Designing a nanobody against a Nocardia DUF4873 domain-containing protein

The chemical problem at this site on the DUF4873 domain-containing protein from Nocardia is that its small nonpolar side chains lie among glutamates and arginines, spread over strands and loops. A binder has to cover the nonpolar parts without stripping water from charges for which it offers no partner. The binder here is a nanobody (VHH) of 119 residues.

Target sequence: MRQPDADYLGPAVVVLGDREFAVRVRLRGHRQPIDGIYRWYGRVDPDSALDAAAGNRKQRVELRTTEGAANAILGDRDFWGRLRLVGHSAPPYRISTADDLDARMTR

Starting nanobody: QWQLVESGGGLVQAGGSLRLSCTASGFTFSKYFFGWYRQTAGNEREWVAFITSSGSTVYADSVKGRFTISRDNAKNTVYLQMNSLKPEDTAVYYCATATIRGYRRERYWGQGTPVTVSS

Folding the sequences together gives this model.
């Protein structure tokens, strides 16, 4: 049953306007060969408060985790009612490369 | 400057309870989200529970209904109340936070507090 190929599965904060929602997200991404841009997408586990706040429109949100933060578009519910997240460039999670261990880490 | 210190771990029998604490210093506690993670030898840290600055919470499936994360902004402390403990909960528990500025993993981890649940 588990899907082993998510790039991030875990907690996140969805920031919509001035409101915060703690959710669980499953995100995946890849670097497009043609333009070199990292694109990422995924789903939010069902959450009634976020669902109500999102309404029936795509929303610009910030998605934060302990690994990073990024802007995203929230919307497009699937059959199960899970909201979609779509983003590009720096994702809100670590990409497993040597670059992830850069000197910007604080002690 | 920034410090996170976990405490409250120990040895407990299955079915028992423990309350972990994480005290923060050197930053404005009320602006930050916090998470509890746990780690067994040879494995990556596993997320357990998460709380936003406004008090919204989310839990890993393996602990939902048994663990409760909370915060006391006046005491700069995050708690993890662990009930109905199982041997599978045996791990070193860490609290963590990160800046909201969006860069990669920070050093804002505590040193950990070990929890052992005996059968």
């Amino acid at each position: 049953m588990r899907q082993p190929d998510a790039d991030y599965l875990g907690p996140a904060v969805v920031v919509l306007g001035d409101r915060e929602f703690a959710v669980r997200v499953r995100l995946r991404g890849h670097r497009q060969p043609i333009d070199g841009i990292y694109r990422w997408y995924g789903r939010v586990d069902p959450d009634s408060a976020l669902d109500a706040a999102a309404g029936n429109r795509k929303q610009r949100v910030e998605l934060r985790t302990t690994e990073g933060a990024a802007n995203a578009i929230l919307g497009d519910r699937d059959f199960w009612g899970r909201l979609r997240l779509v983003g590009h460039s720096a994702p809100p999670y670590r990409i497993s490369t040597a670059d992830d261990l850069d000197a910007r880490m604080t002690r | 400057q920034w410090q996170l210190v976990e405490s409250g771990g120990g040895l407990v029998q299955a079915g028992g309870s423990l309350r972990l604490s994480c005290t923060a210093s050197g930053f404005t506690f009320s602006k930050y989200f916090f998470g509890w993670y746990r780690q067994t030898a040879g494995n990556e840290r596993e997320w357990v529970a998460f709380i936003t600055s406004s008090g919204s919470t989310v839990y890993a499936d393996s602990v939902k209904g048994r663990f409760t994360i909370s915060r006391d902004n006046a005491k700069n402390t995050v708690y993890l109340q662990m009930n109905s403990l199982k041997p599978e909960d045996t791990a070193v528990y860490y609290c963590a936070t990160a800046t909201i500025r969006g860069y990669r993993r920070e050093r804002y981890w505590g040193q950990g507090t070990p929890v052992t649940v005996s059968s």

All structures and outcomes below are computed predictions, and none has been tested by experiment. Numbering runs sequentially along each chain and follows no antibody scheme. Residues belong to the nanobody unless identified as the target's. Each trial modifies the working design, meaning the best one so far, and is compared with it.

Trial 1. R104S and E106G remove opposite charges from CDR3, at positions with no consistent target contact. Applied to the working design, the pair is predicted to be roughly binding-neutral, and it is not kept. Neither new residue engages the target, although binder R107 now rests against target T66. The old side chains appear dispensable here, at least when removed together.

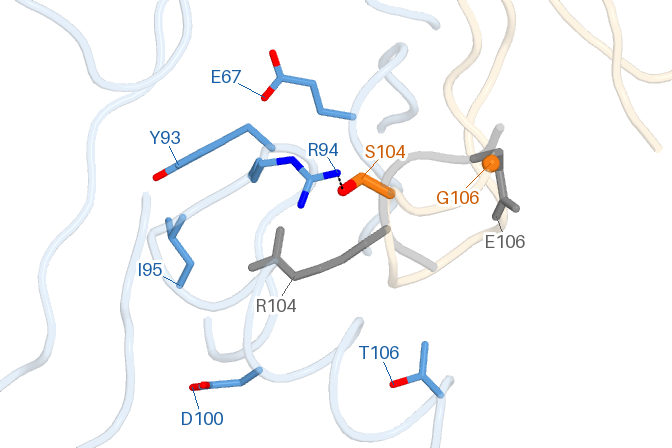
R104S and E106G, with old side chains in gray, new ones in orange, and target residues including E67, Y93 and R94 in blue. The close-ups each come from a single predicted structure, whose polar contacts are dashed; the description keeps to bonds found in a majority of the models.

Trial 2. S53K and V58F alter CDR2, where S53 hydrogen-bonds to target E20 and V58 lies against target A22 and V23. With these substitutions, the complex is predicted to form far less readily, and both are dropped. The variant cannot be placed reliably, so its contacts are unknown. Either larger side chain could crowd the target strand.

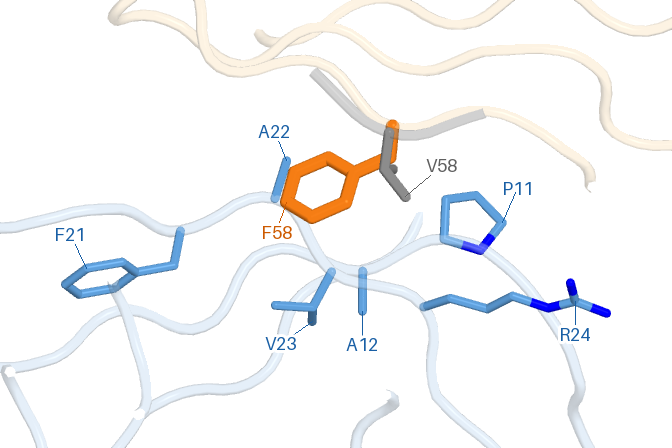
V58F overlaid on the working design's pose, near target A22, V23 and R24.

Trial 3. R105M and R107L replace two CDR3 arginines. R105 sits near the like charge of target R94, while binder R107 has no regular partner. The pair seems inconsequential for predicted binding, so the working design stays. M105 leans on target R64 and G68, and L107 on target T66. These contacts look chemically reasonable and do not explain the lack of a gain.

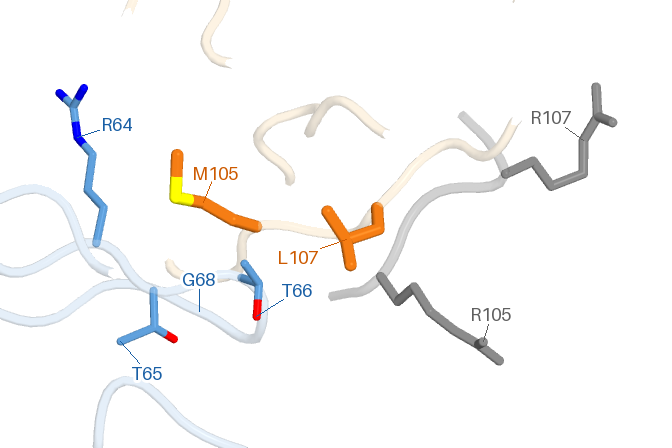
R105M and R107L beside target R64, T66 and G68, with the old binder superposed on the new pose.

Trial 4. F50D changes the CDR2 ring that covers target P11, A12 and V13, and Y103L changes a CDR3 residue with no lasting contact. This form is predicted to perform far worse than the working design and is discarded. No dependable pose emerges. Putting a carboxylate against a nonpolar patch is the likelier cause, though the trial does not separate the two substitutions.

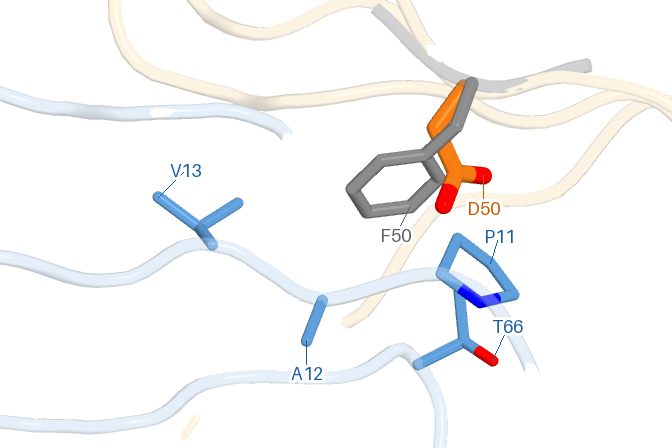
F50D overlaid on the working design's pose, with target P11, A12, V13 and T66.

Trial 5. Y103N and R107K affect CDR3 residues that make no persistent contact with the target. The computed outcome is a complex of about the same stability, and neither is retained. N103 stays free, while K107 reaches target T66. As in trials 1 and 3, a new contact between position 107 and that threonine comes with no clear benefit.

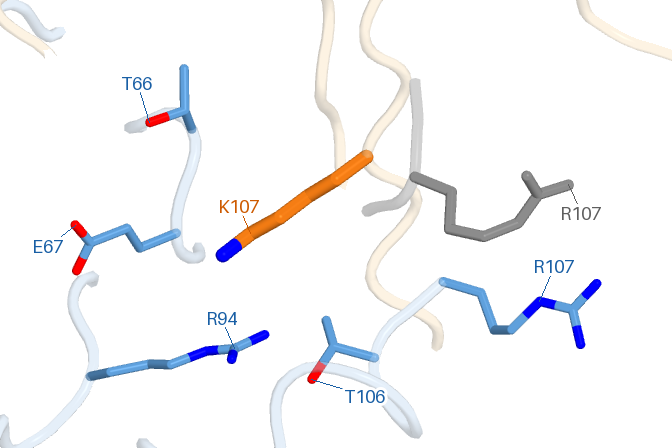
R107K near target T66, E67 and R94, with the old binder superposed on the new pose.

Trial 6. S53T adds a methyl group to the CDR2 serine that hydrogen-bonds to target E20. Evaluated for its effect on predicted binding, the substitution is strongly unfavorable, so serine stays. The variant has no trustworthy placement on the target. Since threonine keeps the hydroxyl, its branch may crowd the loop or misdirect the hydrogen bond. A need for a small residue here would also fit the S53K result.

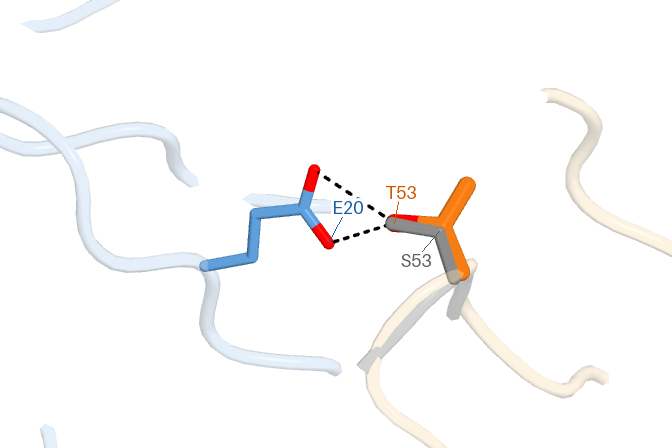
S53T shown with target E20.

Trial 7. S54H and V58F both lie in CDR2, where S54 only grazes target E20 and V58 covers target A22 and V23. Applied to the working design, they heavily disfavor modelled binding and are set aside. The pose is too uncertain to read. V58F is shared with trial 2, which suggests that a ring fits poorly there, but its companion substitutions could also be responsible.

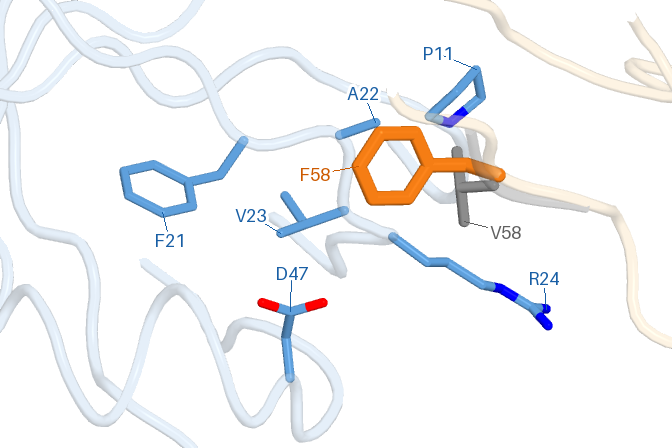
V58F placed on the working design's pose, among target P11, A22, V23 and R24.

Trial 8. F33Y adds a hydroxyl to the CDR1 ring that rests on target V13 and T66. Upon this substitution, the complex is predicted to form more readily, and Y33 enters the working design. The ring still meets target V13 and now also lies against target E20, while the tyrosine hydrogen-bonds to target E20 and R64. The pose shifts, with A98 leaving target T66 and binder R107 gaining a hydrogen bond to that residue's backbone. Tyrosine probably suits this spot because it covers nonpolar surface while giving the neighboring charges a polar partner.

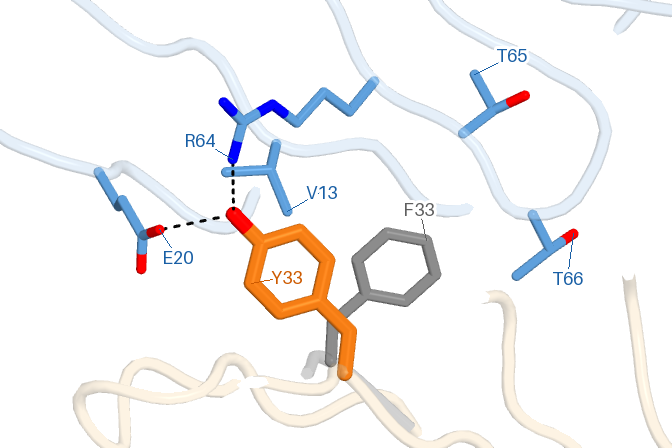
F33Y with target V13, E20, R64 and T66.

Trial 9. S54R replaces a CDR2 serine that now hydrogen-bonds to target E20. R107F replaces the CDR3 arginine that hydrogen-bonds to target T66 and lies against both it and the target's own R107. The pair appears very unfavorable to predicted binding and is not carried forward. No credible complex is available to inspect. Lost hydrogen bonds, or extra bulk at position 54, could account for the result.

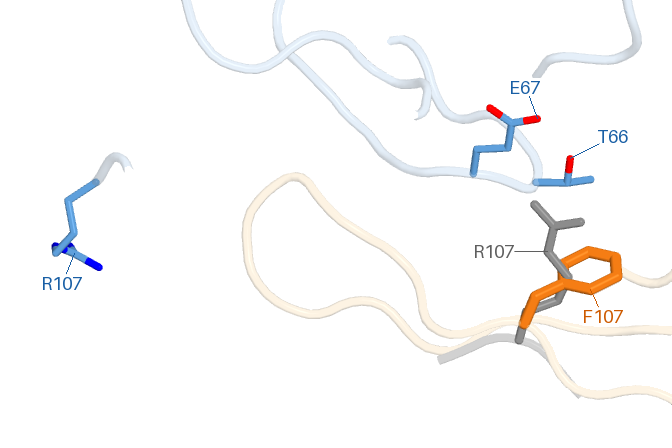
Binder R107F with the target's T66, E67 and R107.

Trial 10. T52K and S54R put long cations into CDR2, where T52 touches target V13 and A22 and S54 hydrogen-bonds to target E20. Against the target, this form is computed to perform far worse than the working design, which is retained. Its binding geometry is unresolved. A plausible reading is that CDR2 sits too close to the strand for long side chains, whatever attraction the glutamate offers.

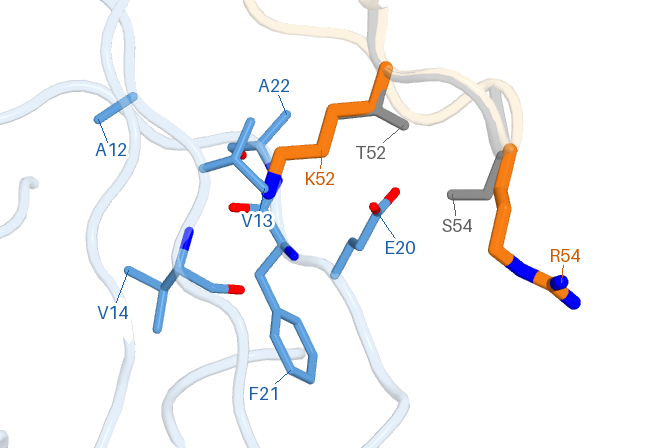
T52K and S54R overlaid on the working design's pose, near target V13, E20 and A22.

Trial 11. I100R and R105M change CDR3. In the current pose I100 has no stable contact, while R105 hydrogen-bonds to the backbone of target T65 and lies along target E67 and G68. The predicted outcome is a greatly stabilized complex, and both substitutions join the working design. R100 forms a salt bridge with target E62 and touches target A69, despite the nearby positive charge of target R64. M105 spreads over target R64, T66, E67 and G68, and Y103 gains a main-chain hydrogen bond with target A69. The pair may work by moving a positive charge toward a carboxylate and laying a neutral chain on the loop. R105M brought no gain as part of trial 3, so context seems to matter, and neither substitution can take sole credit.

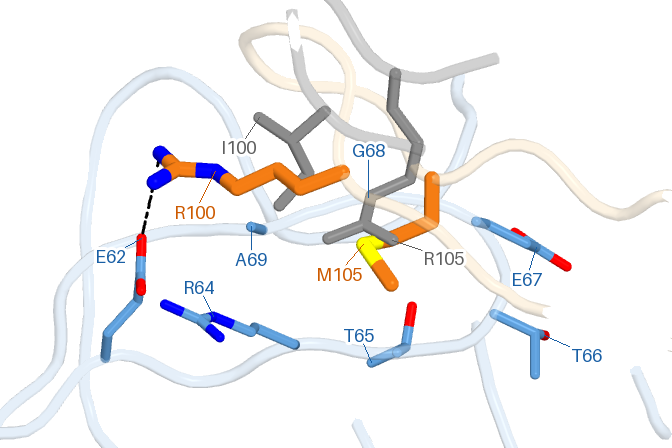
I100R and R105M with target E62 and the stretch from R64 to A69.

Trial 12. E106S removes a CDR3 carboxylate that has no consistent partner on the target at this stage. The call on predicted binding is unfavorable, so E106 stays. Serine makes no regular contact either, which leaves the loss unexplained. Removing this glutamate was tolerated in trial 1, but in a different background and alongside the loss of a positive charge.

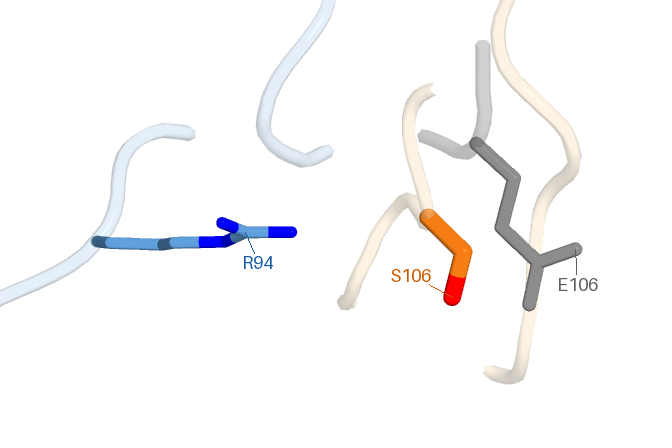
E106S shown with target R94.

Trial 13. Y103N, now made alone, changes the CDR3 residue whose backbone hydrogen-bonds to that of target A69. Applied to the working design, it is about neutral for computed binding, and tyrosine is kept. N103 makes the same bond, probably because a main-chain interaction does not need the ring.

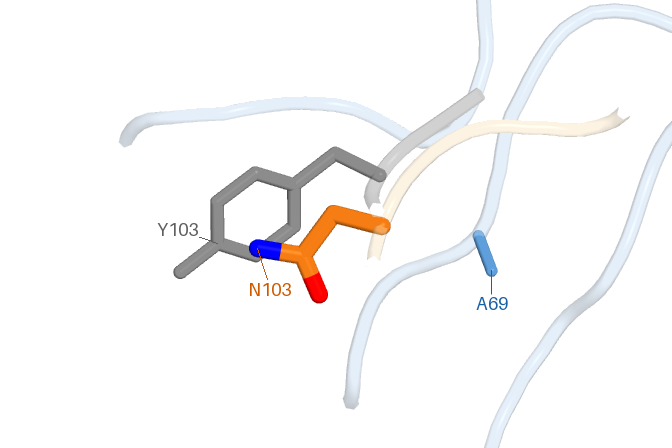
Y103N shown with target A69.

Trial 14. A98L and R107L place leucines in CDR3, where A98 no longer engages the target and binder R107 rests on target T66. With both in place, the complex is predicted to form more readily, and they are adopted. Each leucine contacts target T66. M105 gains a main-chain hydrogen bond with target E67, and Y103 meets target R107. Meanwhile R100 loses touch with target A69, and framework D61 comes near the like charge of target D45. Better nonpolar coverage of the threonine may outweigh those costs, though the share of each leucine is unknown.

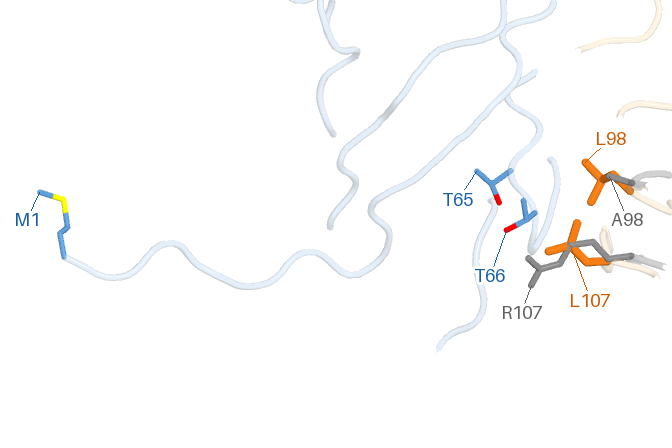
A98L and R107L with target M1, T65 and T66.

Trial 15. V58F enlarges the CDR2 valine lying on target A22, V23 and R24. M105A shortens the CDR3 methionine that covers target R64, E67, G68 and A69 and pairs with the backbone of target E67. Together they seem highly unfavorable to predicted binding, and neither is kept. The variant finds no convincing pose. Crowding at position 58, lost packing at position 105, or both could be at work.

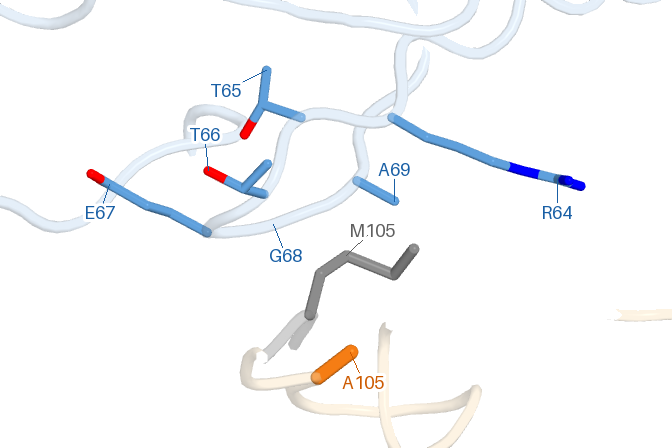
M105A overlaid on the working design's pose, beside target R64 through A69.

Trial 16. Y33H changes the CDR1 tyrosine that covers target V13 and hydrogen-bonds to target E20 and R64. M105R restores arginine where methionine lies over target R64 and E67 through A69. This form is predicted to perform far worse than the working design and is dropped. H33 only brushes the tyrosine's former partners, and R105 touches target G68 while bringing its charge near target R64. The R100 salt bridge to target E62 disappears, as do the contacts of Y103 with target A69 and R107. The shorter reach of histidine and charge repulsion around CDR3 may both contribute.

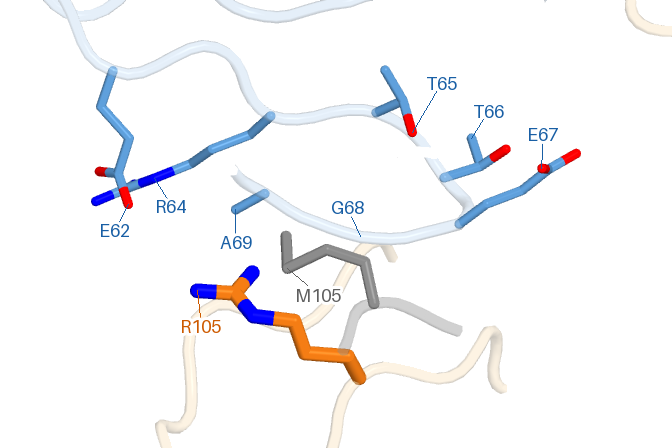
M105R with target E62, R64, G68 and A69.

The best design overall comes from trial 14. It carries F33Y, A98L, I100R, R105M and R107L, has a confidently modelled interface, and is predicted to bind far better than the starting nanobody.

Final sequence: QWQLVESGGGLVQAGGSLRLSCTASGFTFSKYYFGWYRQTAGNEREWVAFITSSGSTVYADSVKGRFTISRDNAKNTVYLQMNSLKPEDTAVYYCATLTRRGYRMELYWGQGTPVTVSS

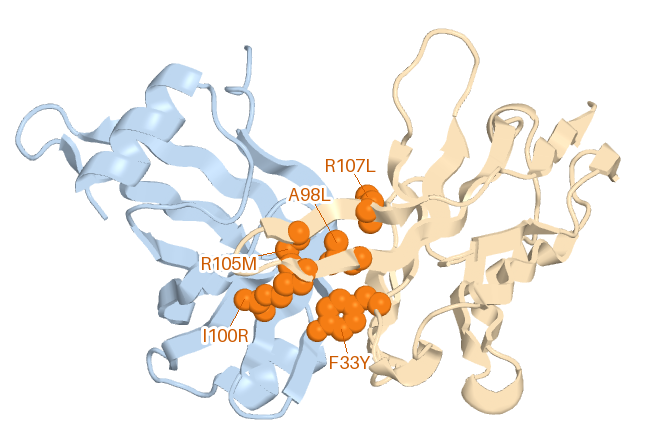
The whole final complex, with the target in pale blue, the binder in pale orange, and side chains that differ from the start as orange spheres.

Along the target's strands, the predictions favor a tyrosine at binder position 33, covering target V13 and hydrogen-bonding to target E20 and R64. They favor keeping the aromatic W47 and F50 over target P11, and a CDR2 of small side chains (T52, S53, S54, S56 and V58) along target E20 through R24. The modelled salt bridges pair D61 with target R24, R100 with target E62, and E106 with target R94. W47, S56 and D61 are never varied, so their roles rest on contacts alone.

Over the target loop around T66, the predictions favor nonpolar side chains in combination: leucines at 98 and 107, and methionine at 105 alongside R100. Position 103 seems to act mainly through its backbone and accepts asparagine. The substitutions to avoid on direct computed evidence are S53T and, once R100 and M105 are present, E106S. Paired trials also argue against bulky or cationic residues in CDR2, aspartate at 50, histidine at 33, and giving up the methionine at 105.